# Designing a minibinder for a CHRD domain protein

How can a binder grip a surface that offers almost no charge? This site, on a CHRD domain-containing protein from Acetobacteraceae, is a patch of strands and loops rich in proline and alanine, with a methionine, a tyrosine and histidines among them. A binder has to fit against mostly small side chains, and many of the available hydrogen-bond partners are backbone atoms. Every structure and binding outcome described here was computed, not measured.

The target sequence: MRCHSEFCGRSQYMIRSYLFAGLTLAAPVLAVAPAEARTQHVTGQFTPAAGVTETPSGSVTATLDDKKNLVTYHITWKGLSGPVMAAHFHGPADPGQDAGVLAPISGPYTSPLRGAVILTPEQVTALRAGRVYVNLHTAAHPDGEARAQLQVR

The starting 70-residue minibinder: QEEERRLEREFEEIVEEIERRAKERGKEFDFGNNPELMRELSKLYKKYAKNPKLKELFDELVKKYQYKYQ

Modelled complex:
């Protein structure tokens, strides 16, 4: 009833187990999703602009429709020094660099804020390169209080 | 006291200037299209930040003339 096999005590059994386990090719299945070609997701997180002592926070979420160059956005924020005076998409600029206005963001500026804008092909290229940011301007910080660098995913 | 009265007069003057420009330009006027005015208002805002009543009036002025581009 008990194992009498000299094979049970042999290292051959252990070696075979390791080899089979080690040779099971678990190739990482890179699940390359088919390009969902017409809509991409855009995200960004607000952080304080350079030199700002307030601690604003919040986010930008959006979709980019490649055929229309349409960005449809949803923006939230809190912790600003006061009401937003103006908001814009800016670029092209890497994080830590400033740039001019690419497109306006219409008010009224209540959080959450929803809207849409059509970008030029050049502006879409900058957005895809991570070189577009949203800036929230306030009276305390007319050059910007909160900045969200945008990433297309 | 004298500084506060001076700041209140300066606030009243910039409010009058903003209202005058709004009357002249109508629906096209907002802070987003007037960066120089926004910077001038910011200078005065920094002076008023300690006075809660003036800050409240400032916040209402900002809300009134937020960018409304259509």
């Amino acid at each position: 009833m008990r194992c009498h096999s000299e094979f049970c005590g042999r290292s051959q059994y252990m070696i075979r187990s390791y080899l089979f386990a080690g040779l099971t090719l678990a190739a990482p299945v890179l699940a390359v999703a088919p390009a969902e070609a017409r809509t991409q997701h855009v995200t960004g997180q607000f952080t304080p602009a350079a030199g700002v002592t307030e601690t604003p926070s919040g986010s930008v979420t959006a979709t980019l429709d490649d055929k229309k160059n349409l960005v449809t956005y949803h923006i939230t924020w809190k912790g600003l020094s006061g009401p937003v005076m103006a908001a814009h998409f800016h670029g092209p600029a890497d994080p830590g660099q400033d740039a001019g206005v690419l497109a306006p963001i219409s008010g009224p500026y209540t959080s959450p804020l929803r809207g849409a804008v059509i970008l030029t092909p050049e502006q879409v290229t900058a957005l895809r390169a991570g070189r577009v940011y949203v800036n929230l301007h306030t009276a305390a910080h007319p050059d910007g209080e909160a900045r969200a660098q945008l990433q297309v995913r | 006291q004298e500084e506060e009265r001076r700041l209140e007069r300066e606030f009243e003057e910039i409010v009058e200037e903003i209202e005058r420009r709004a009357k002249e330009r109508g629906k096209e006027f907002d802070f987003g299209n007037n960066p120089e005015l926004m910077r001038e208002l910011s200078k005065l805002y920094k002076k008023y930040a300690k006075n809660p009543k003036l800050k409240e009036l400032f916040d209402e002025l900002v809300k009134k003339y937020q960018y409304k581009y259509q």

In the starting model, the binder's second helix laid M38, S42 and Y45 across target M85 and the target loop from A139 to P142. Its third helix covered target P83 and reached the stretch from P104 to Y109. A script chose the mutations, applying each set to the running best, which at first was the starting design. Mutated positions always belong to the binder.

1. The first variant combined M to I at position 38 with D to I at position 59. M38 had rested against target M85 and P142, and D59 against target P83. Set against the running best, it was a weaker predicted binder. I59 still met P83, but I38 only grazed its neighbours, and the binder shifted, pulling its F31 off M85. Isoleucine may lack methionine's reach, although either mutation could have been responsible.

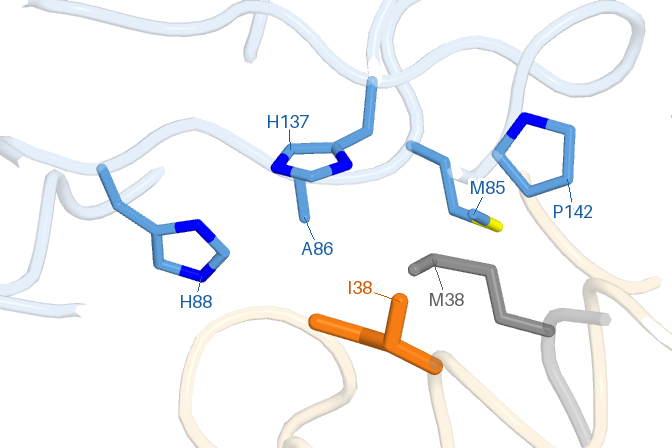
M to I at position 38 near target M85, A86, H88, H137 and P142, with the old side chain gray, the new one orange and target residues blue. These views use one predicted model apiece and draw its polar contacts as dashes; some don't hold up in repeat predictions, and the text doesn't count them.

2. Next came Y to W at position 45 and D to L at position 59. Y45 had touched target A139 and A140 and hydrogen-bonded to the backbone of target S81, while D59 lay on target P83. Incorporating the pair was predicted to reduce affinity. Both new residues kept the nonpolar contacts, but the pose moved and the S81 bond disappeared, plausibly because tryptophan has no hydroxyl.

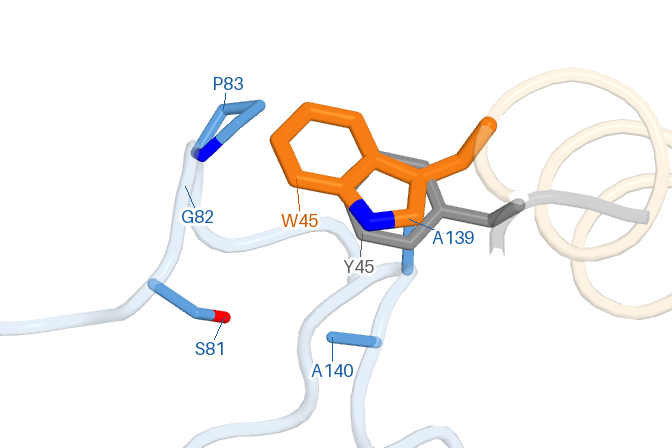
Y to W at position 45, with target S81, P83, A139 and A140.

3. L to Y at position 41 was paired with K to H at position 63. L41 had only brushed target M85, and K63 had leaned on target P83. No real effect on affinity was expected, and the running best stayed. Y41 settled against target M85 and A139, while H63 nearly let go of P83, so a gain may have offset a loss.

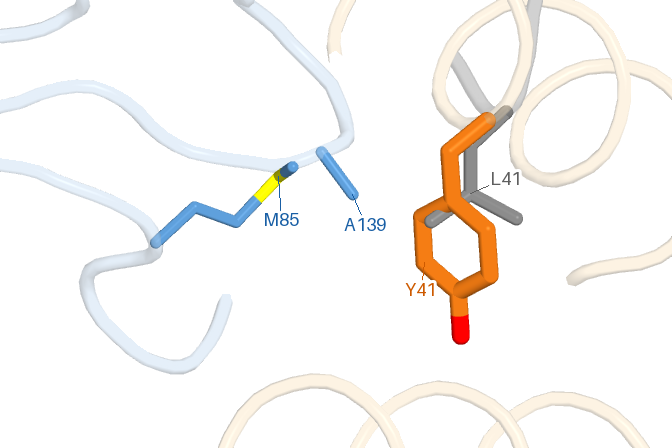
L to Y at position 41, with target M85 and A139.

4. This variant made M to L at position 38 and Y to W at position 45, replacing the methionine on target M85 and P142 and the tyrosine on target S81, A139 and A140. Predicted affinity stood below that of the running best. In a shifted pose, L38 met target M85 and A86 but no longer pressed on P142, and W45 again lacked the S81 bond. Either loss could have mattered.

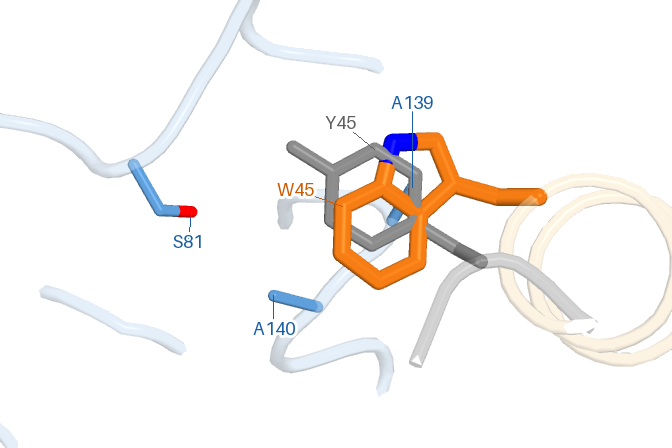
Y to W at position 45, with target S81, A139 and A140.

5. K to I at position 27 changed a loop residue with no lasting target contact, and D to S at position 59 changed one lying on target P83. The variant was modelled as a weaker binder than the running best. S59 stayed on P83, but the binder moved, its K63 leaving that proline and its Y67 leaving target P104 and I105. That loss of packing may explain the result.

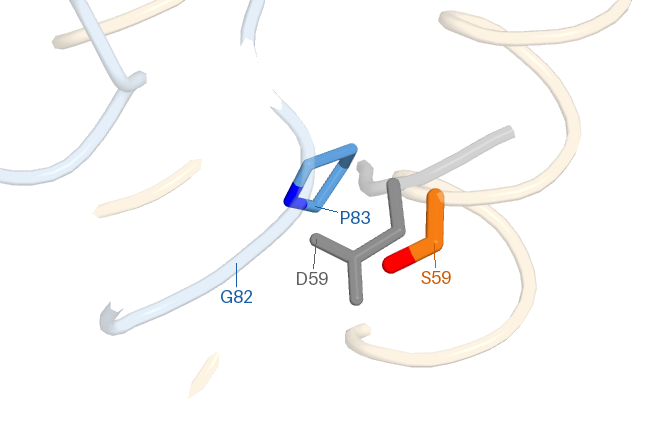
D to S at position 59, with target G82 and P83.

6. D to K at position 59, on its own, reversed the charge beside target P83. Incorporating it was expected to reduce affinity. K59 still touched the proline, but binder Y67 lost target I105 and Y109. Merely covering P83 seemed insufficient, though the local contacts did not reveal why aspartate was preferred.

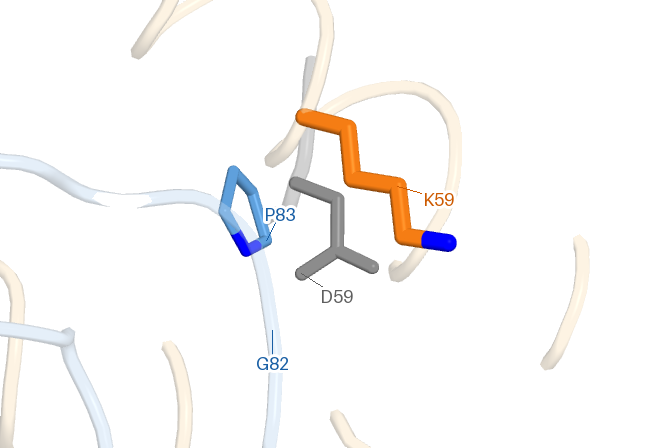
D to K at position 59, with target G82 and P83.

7. Y to R at position 69 replaced a residue that lay against target P104 and hydrogen-bonded through its own backbone to target S106. Essentially no effect on affinity was predicted, and the mutation was not kept. R69 gave up the packing but retained the bond, suggesting that the ring contributed little.

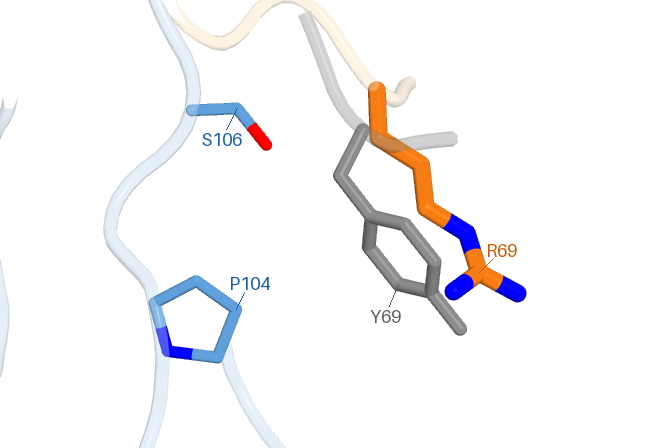
Y to R at position 69, with target P104 and S106.

8. R to V at position 39 came with D to L at position 59. R39 had skimmed target P142, and D59 had sat on target P83. Computed affinity stood far below that of the running best. The binder could not be placed reliably, leaving no new contacts to interpret. Valine is a poor helix former and may have compounded the loss of aspartate.

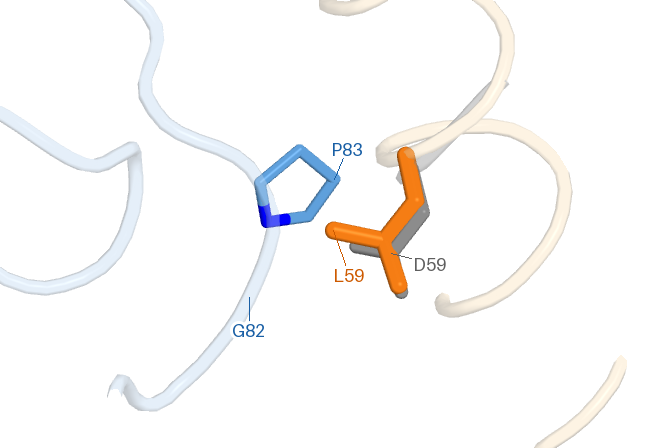
D to L at position 59 near target G82 and P83, with the variant laid onto the earlier design's pose.

9. N to Q at position 33 was joined by L to G at position 41. N33, in a loop, had no consistent target partner, and L41 had lightly touched target M85. Set against the running best, this variant was a far stronger predicted binder, and both mutations were carried forward. The new contacts were too faint to explain it: Q33 grazed target P104, and G41 target M85 and A139. The binder had repositioned, perhaps into a better overall fit, even though its Y45 lost the bond to target S81. Neither mutation could be credited alone.

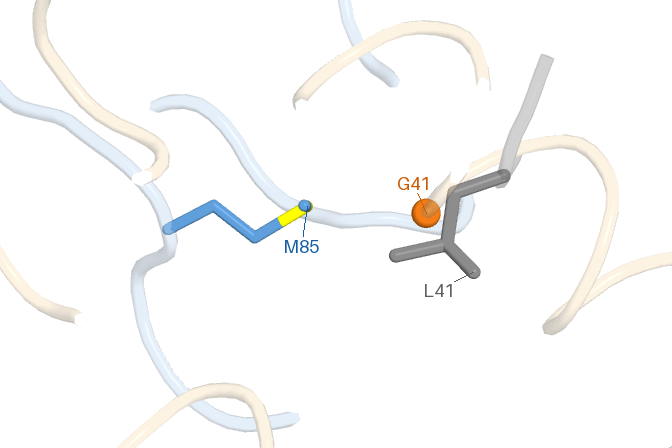
L to G at position 41, with target M85.

10. G to A at position 32 added a methyl group to a loop residue that had hovered at the edge of target M85, A86 and H88. Incorporating it was predicted to boost affinity, and it was kept. A32 nestled against target Y109 and hydrogen-bonded to it through its own backbone. Binder Q33 now lay on target P104 and bonded to Y109 and the backbone of target I105, although binder F31 and Y67 gave up some packing. Alanine is less flexible than glycine and probably steadied the loop in this arrangement.

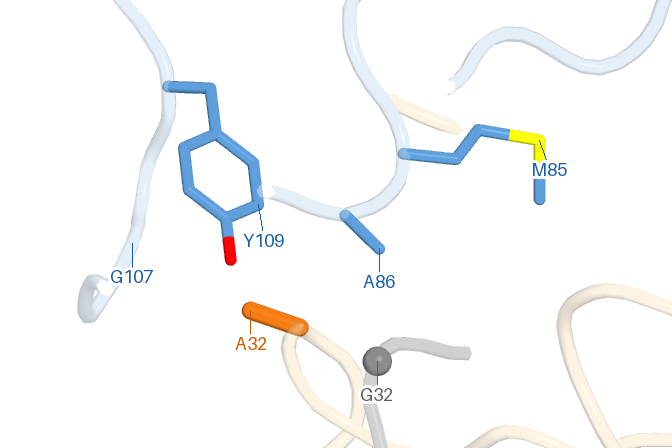
G to A at position 32, with target M85, A86, G107 and Y109.

11. S to M at position 42 was combined with K to L at position 55. S42 had fitted against target A139 and P142 while bonding to the A139 backbone, and K55 had bonded to the backbone of target S81. The predicted effect on affinity was severely detrimental, and no trustworthy pose emerged. Neither new side chain can donate a hydrogen bond, which was a likely cause.

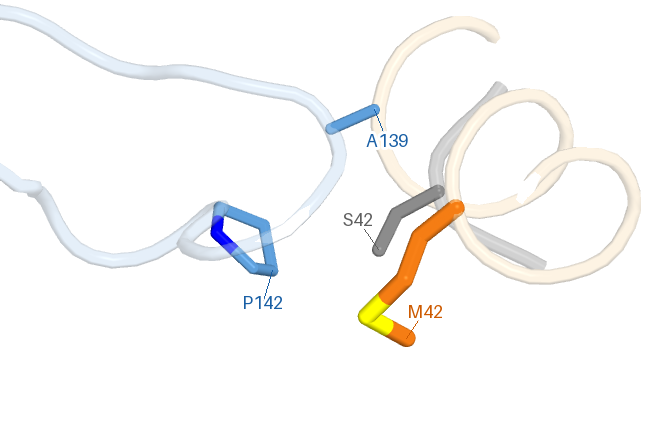
S to M at position 42, with target A139 and P142.

12. N to D at position 34 and N to D at position 51 altered loop residues that had no persistent contact with the target. Predicted affinity stood above that of the running best, so both were carried forward. Neither aspartate engaged the target steadily either, and the contacts did not explain the gain. An effect on loop shape or overall charge was possible.

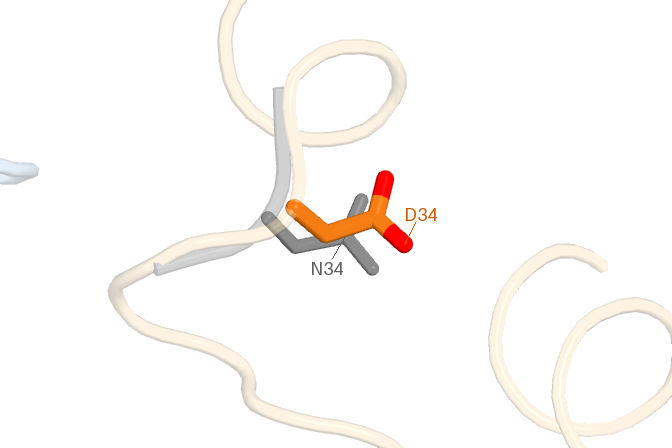
N to D at position 34, with no target residue close enough to be drawn.

13. S to P at position 42 replaced the serine that touched target P142 and bonded to the backbone of target A139. Against the running best, the variant was a far weaker predicted binder. P42 kept only the P142 contact, and as the binder shifted, its A32 left target Y109 and its Q33 lost the bonds it had by then to target H88 and the A87 backbone. Proline lacks a hydroxyl and disrupts helices, and both probably counted.

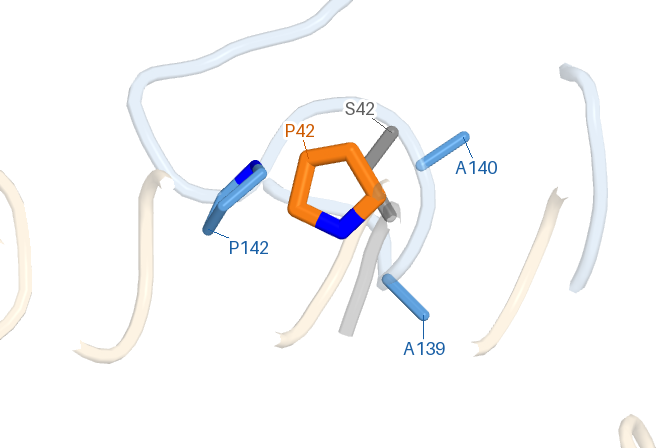
S to P at position 42 near target A139, A140 and P142, with the old binder laid onto the new pose.

14. M to T at position 38 accompanied S to I at position 42. In the running best, M38 spanned target M85, A86, H137 and P142, and S42 bonded to target A139. Incorporating both was predicted to reduce affinity sharply. T38 scarcely reached P142, I42 touched it without replacing the A139 bond, and the pose slipped. Likely there was too little side chain at one position and too much nonpolar bulk at the other.

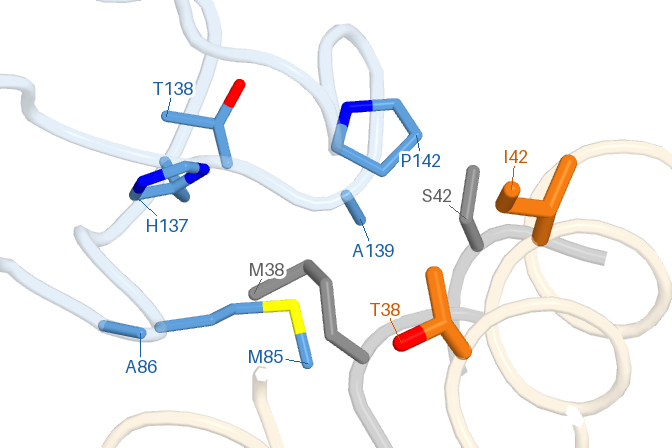
M to T at position 38 and S to I at position 42, with target M85, A86, H137, A139 and P142.

15. Y to L at position 67 exchanged an aromatic residue that now rested on target P108. The computed effect on affinity was detrimental. L67 still met P108, so the contacts offered no clear explanation, though a flat aromatic ring often suits proline better than leucine does.

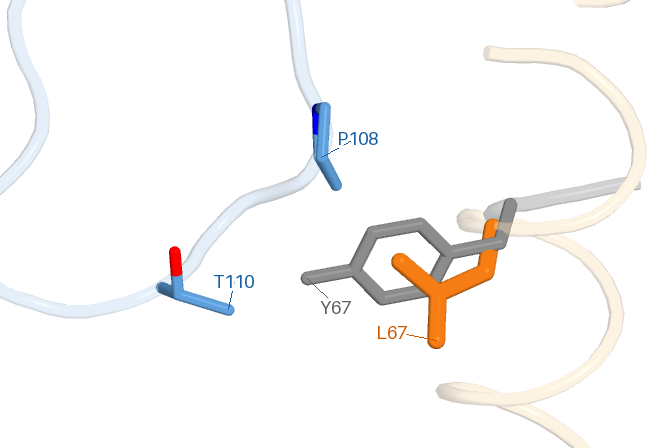
Y to L at position 67, with target P108 and T110.

16. M to G at position 38 removed the side chain lying across target M85, A86, H137 and P142. Modelled affinity stood below that of the running best. G38 made only glancing contact with P142, and the binder moved, losing contacts at its A32 and Q33. This single mutation suggested that methionine both filled the patch and helped hold the pose.

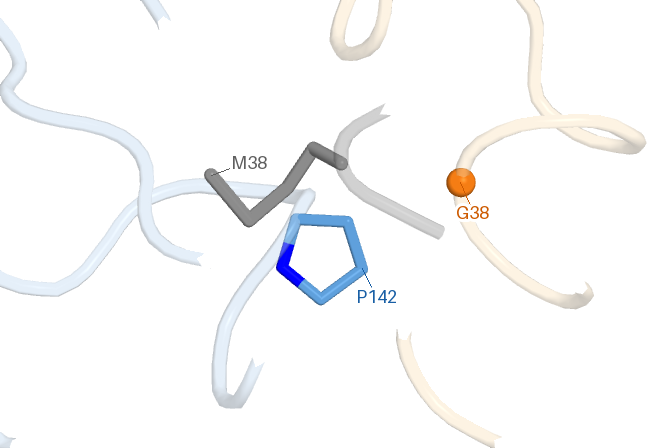
M to G at position 38 near target P142, with the old binder laid onto the new pose.

17. L to F at position 37 was tried with M to I at position 38. L37 had just reached target M85, while M38 covered target M85, A86, H137 and P142. The variant was predicted to be a weaker binder than the running best. F37 pressed on M85, and I38 traded A86 for target T138, but binder Q33 lost its bond to target A87 and binder Q70 left target P108. The added packing apparently could not repay those losses.

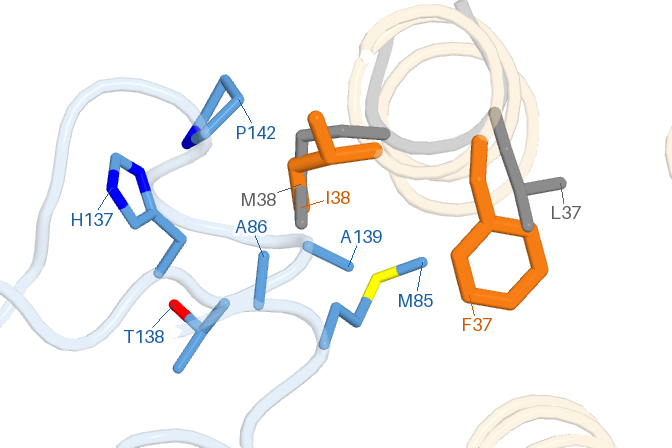
M to I at position 38 and L to F at position 37, with target M85, A86, H137, T138 and P142.

18. Q to V at position 70 changed the binder's terminal residue, which had lain against target P108. Incorporating it was expected to reduce affinity greatly. V70 touched both target G107 and P108, yet binder A32 came off target Y109, and binder Q33 lost its bonds to target A87 and H88. The cost seemed to lie in that loop, although how the terminus disturbed it was unclear.

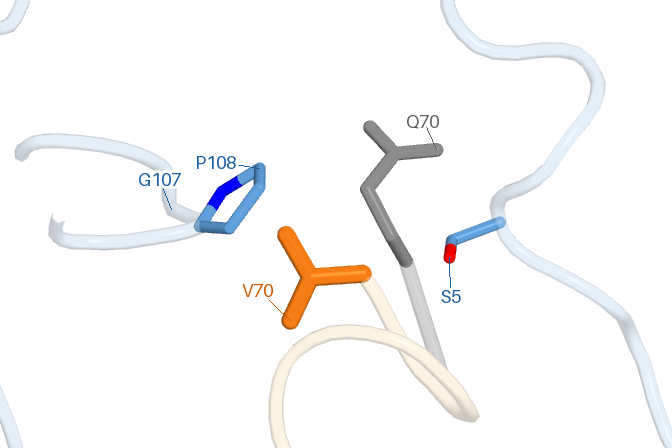
Q to V at position 70, with target S5, G107 and P108.

The best design overall was variant 12, predicted to bind far more strongly than the start. It carried G to A at position 32, N to Q at position 33, N to D at positions 34 and 51, and L to G at position 41.

Its sequence: QEEERRLEREFEEIVEEIERRAKERGKEFDFAQDPELMREGSKLYKKYAKDPKLKELFDELVKKYQYKYQ

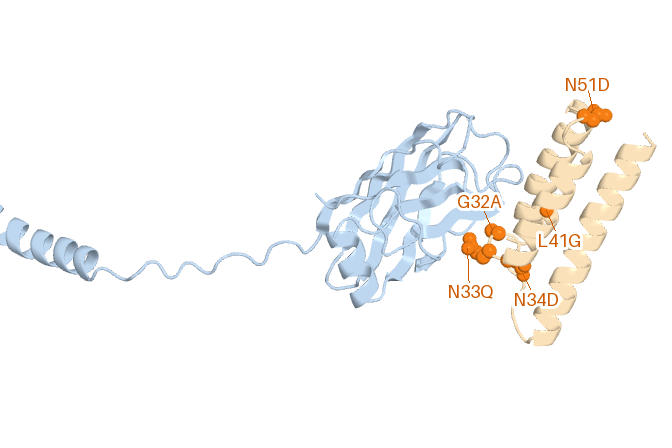
The whole final complex, with the target pale blue, the binder pale orange and side chains that differ from the start as orange spheres.

What did this target want from a binder? The predictions favored close packing around its methionine and prolines, secured by hydrogen bonds to its backbone. On the binder's second helix, that meant a long, flexible methionine at 38 over target M85, A86, H137 and P142, a small hydroxyl-bearing serine at 42 for the target A139 backbone, and tyrosine at 45 against target A139 and A140. In the preceding loop, it meant alanine at 32 against target Y109, with glutamine at 33 bonding to target H88, Y109 and the backbones of A87 and I105. That glutamine arrived with glycine at 41, and the aspartates at 34 and 51 also came together, so their separate contributions remained unknown.

Further along the binder, K55 and Q66 bonded to the target backbone, F58, D59, V62 and K63 covered the patch around target P83 and M85, and Y67 and Q70 met target P108. The predictions disfavored every variant that replaced M38, S42 or D59, as well as those with tryptophan at 45, leucine at 67 or valine at 70, though several of these were tested only in pairs. Above all, they favored keeping polar interface residues over exchanging them for greasier ones, however nonpolar the site looked.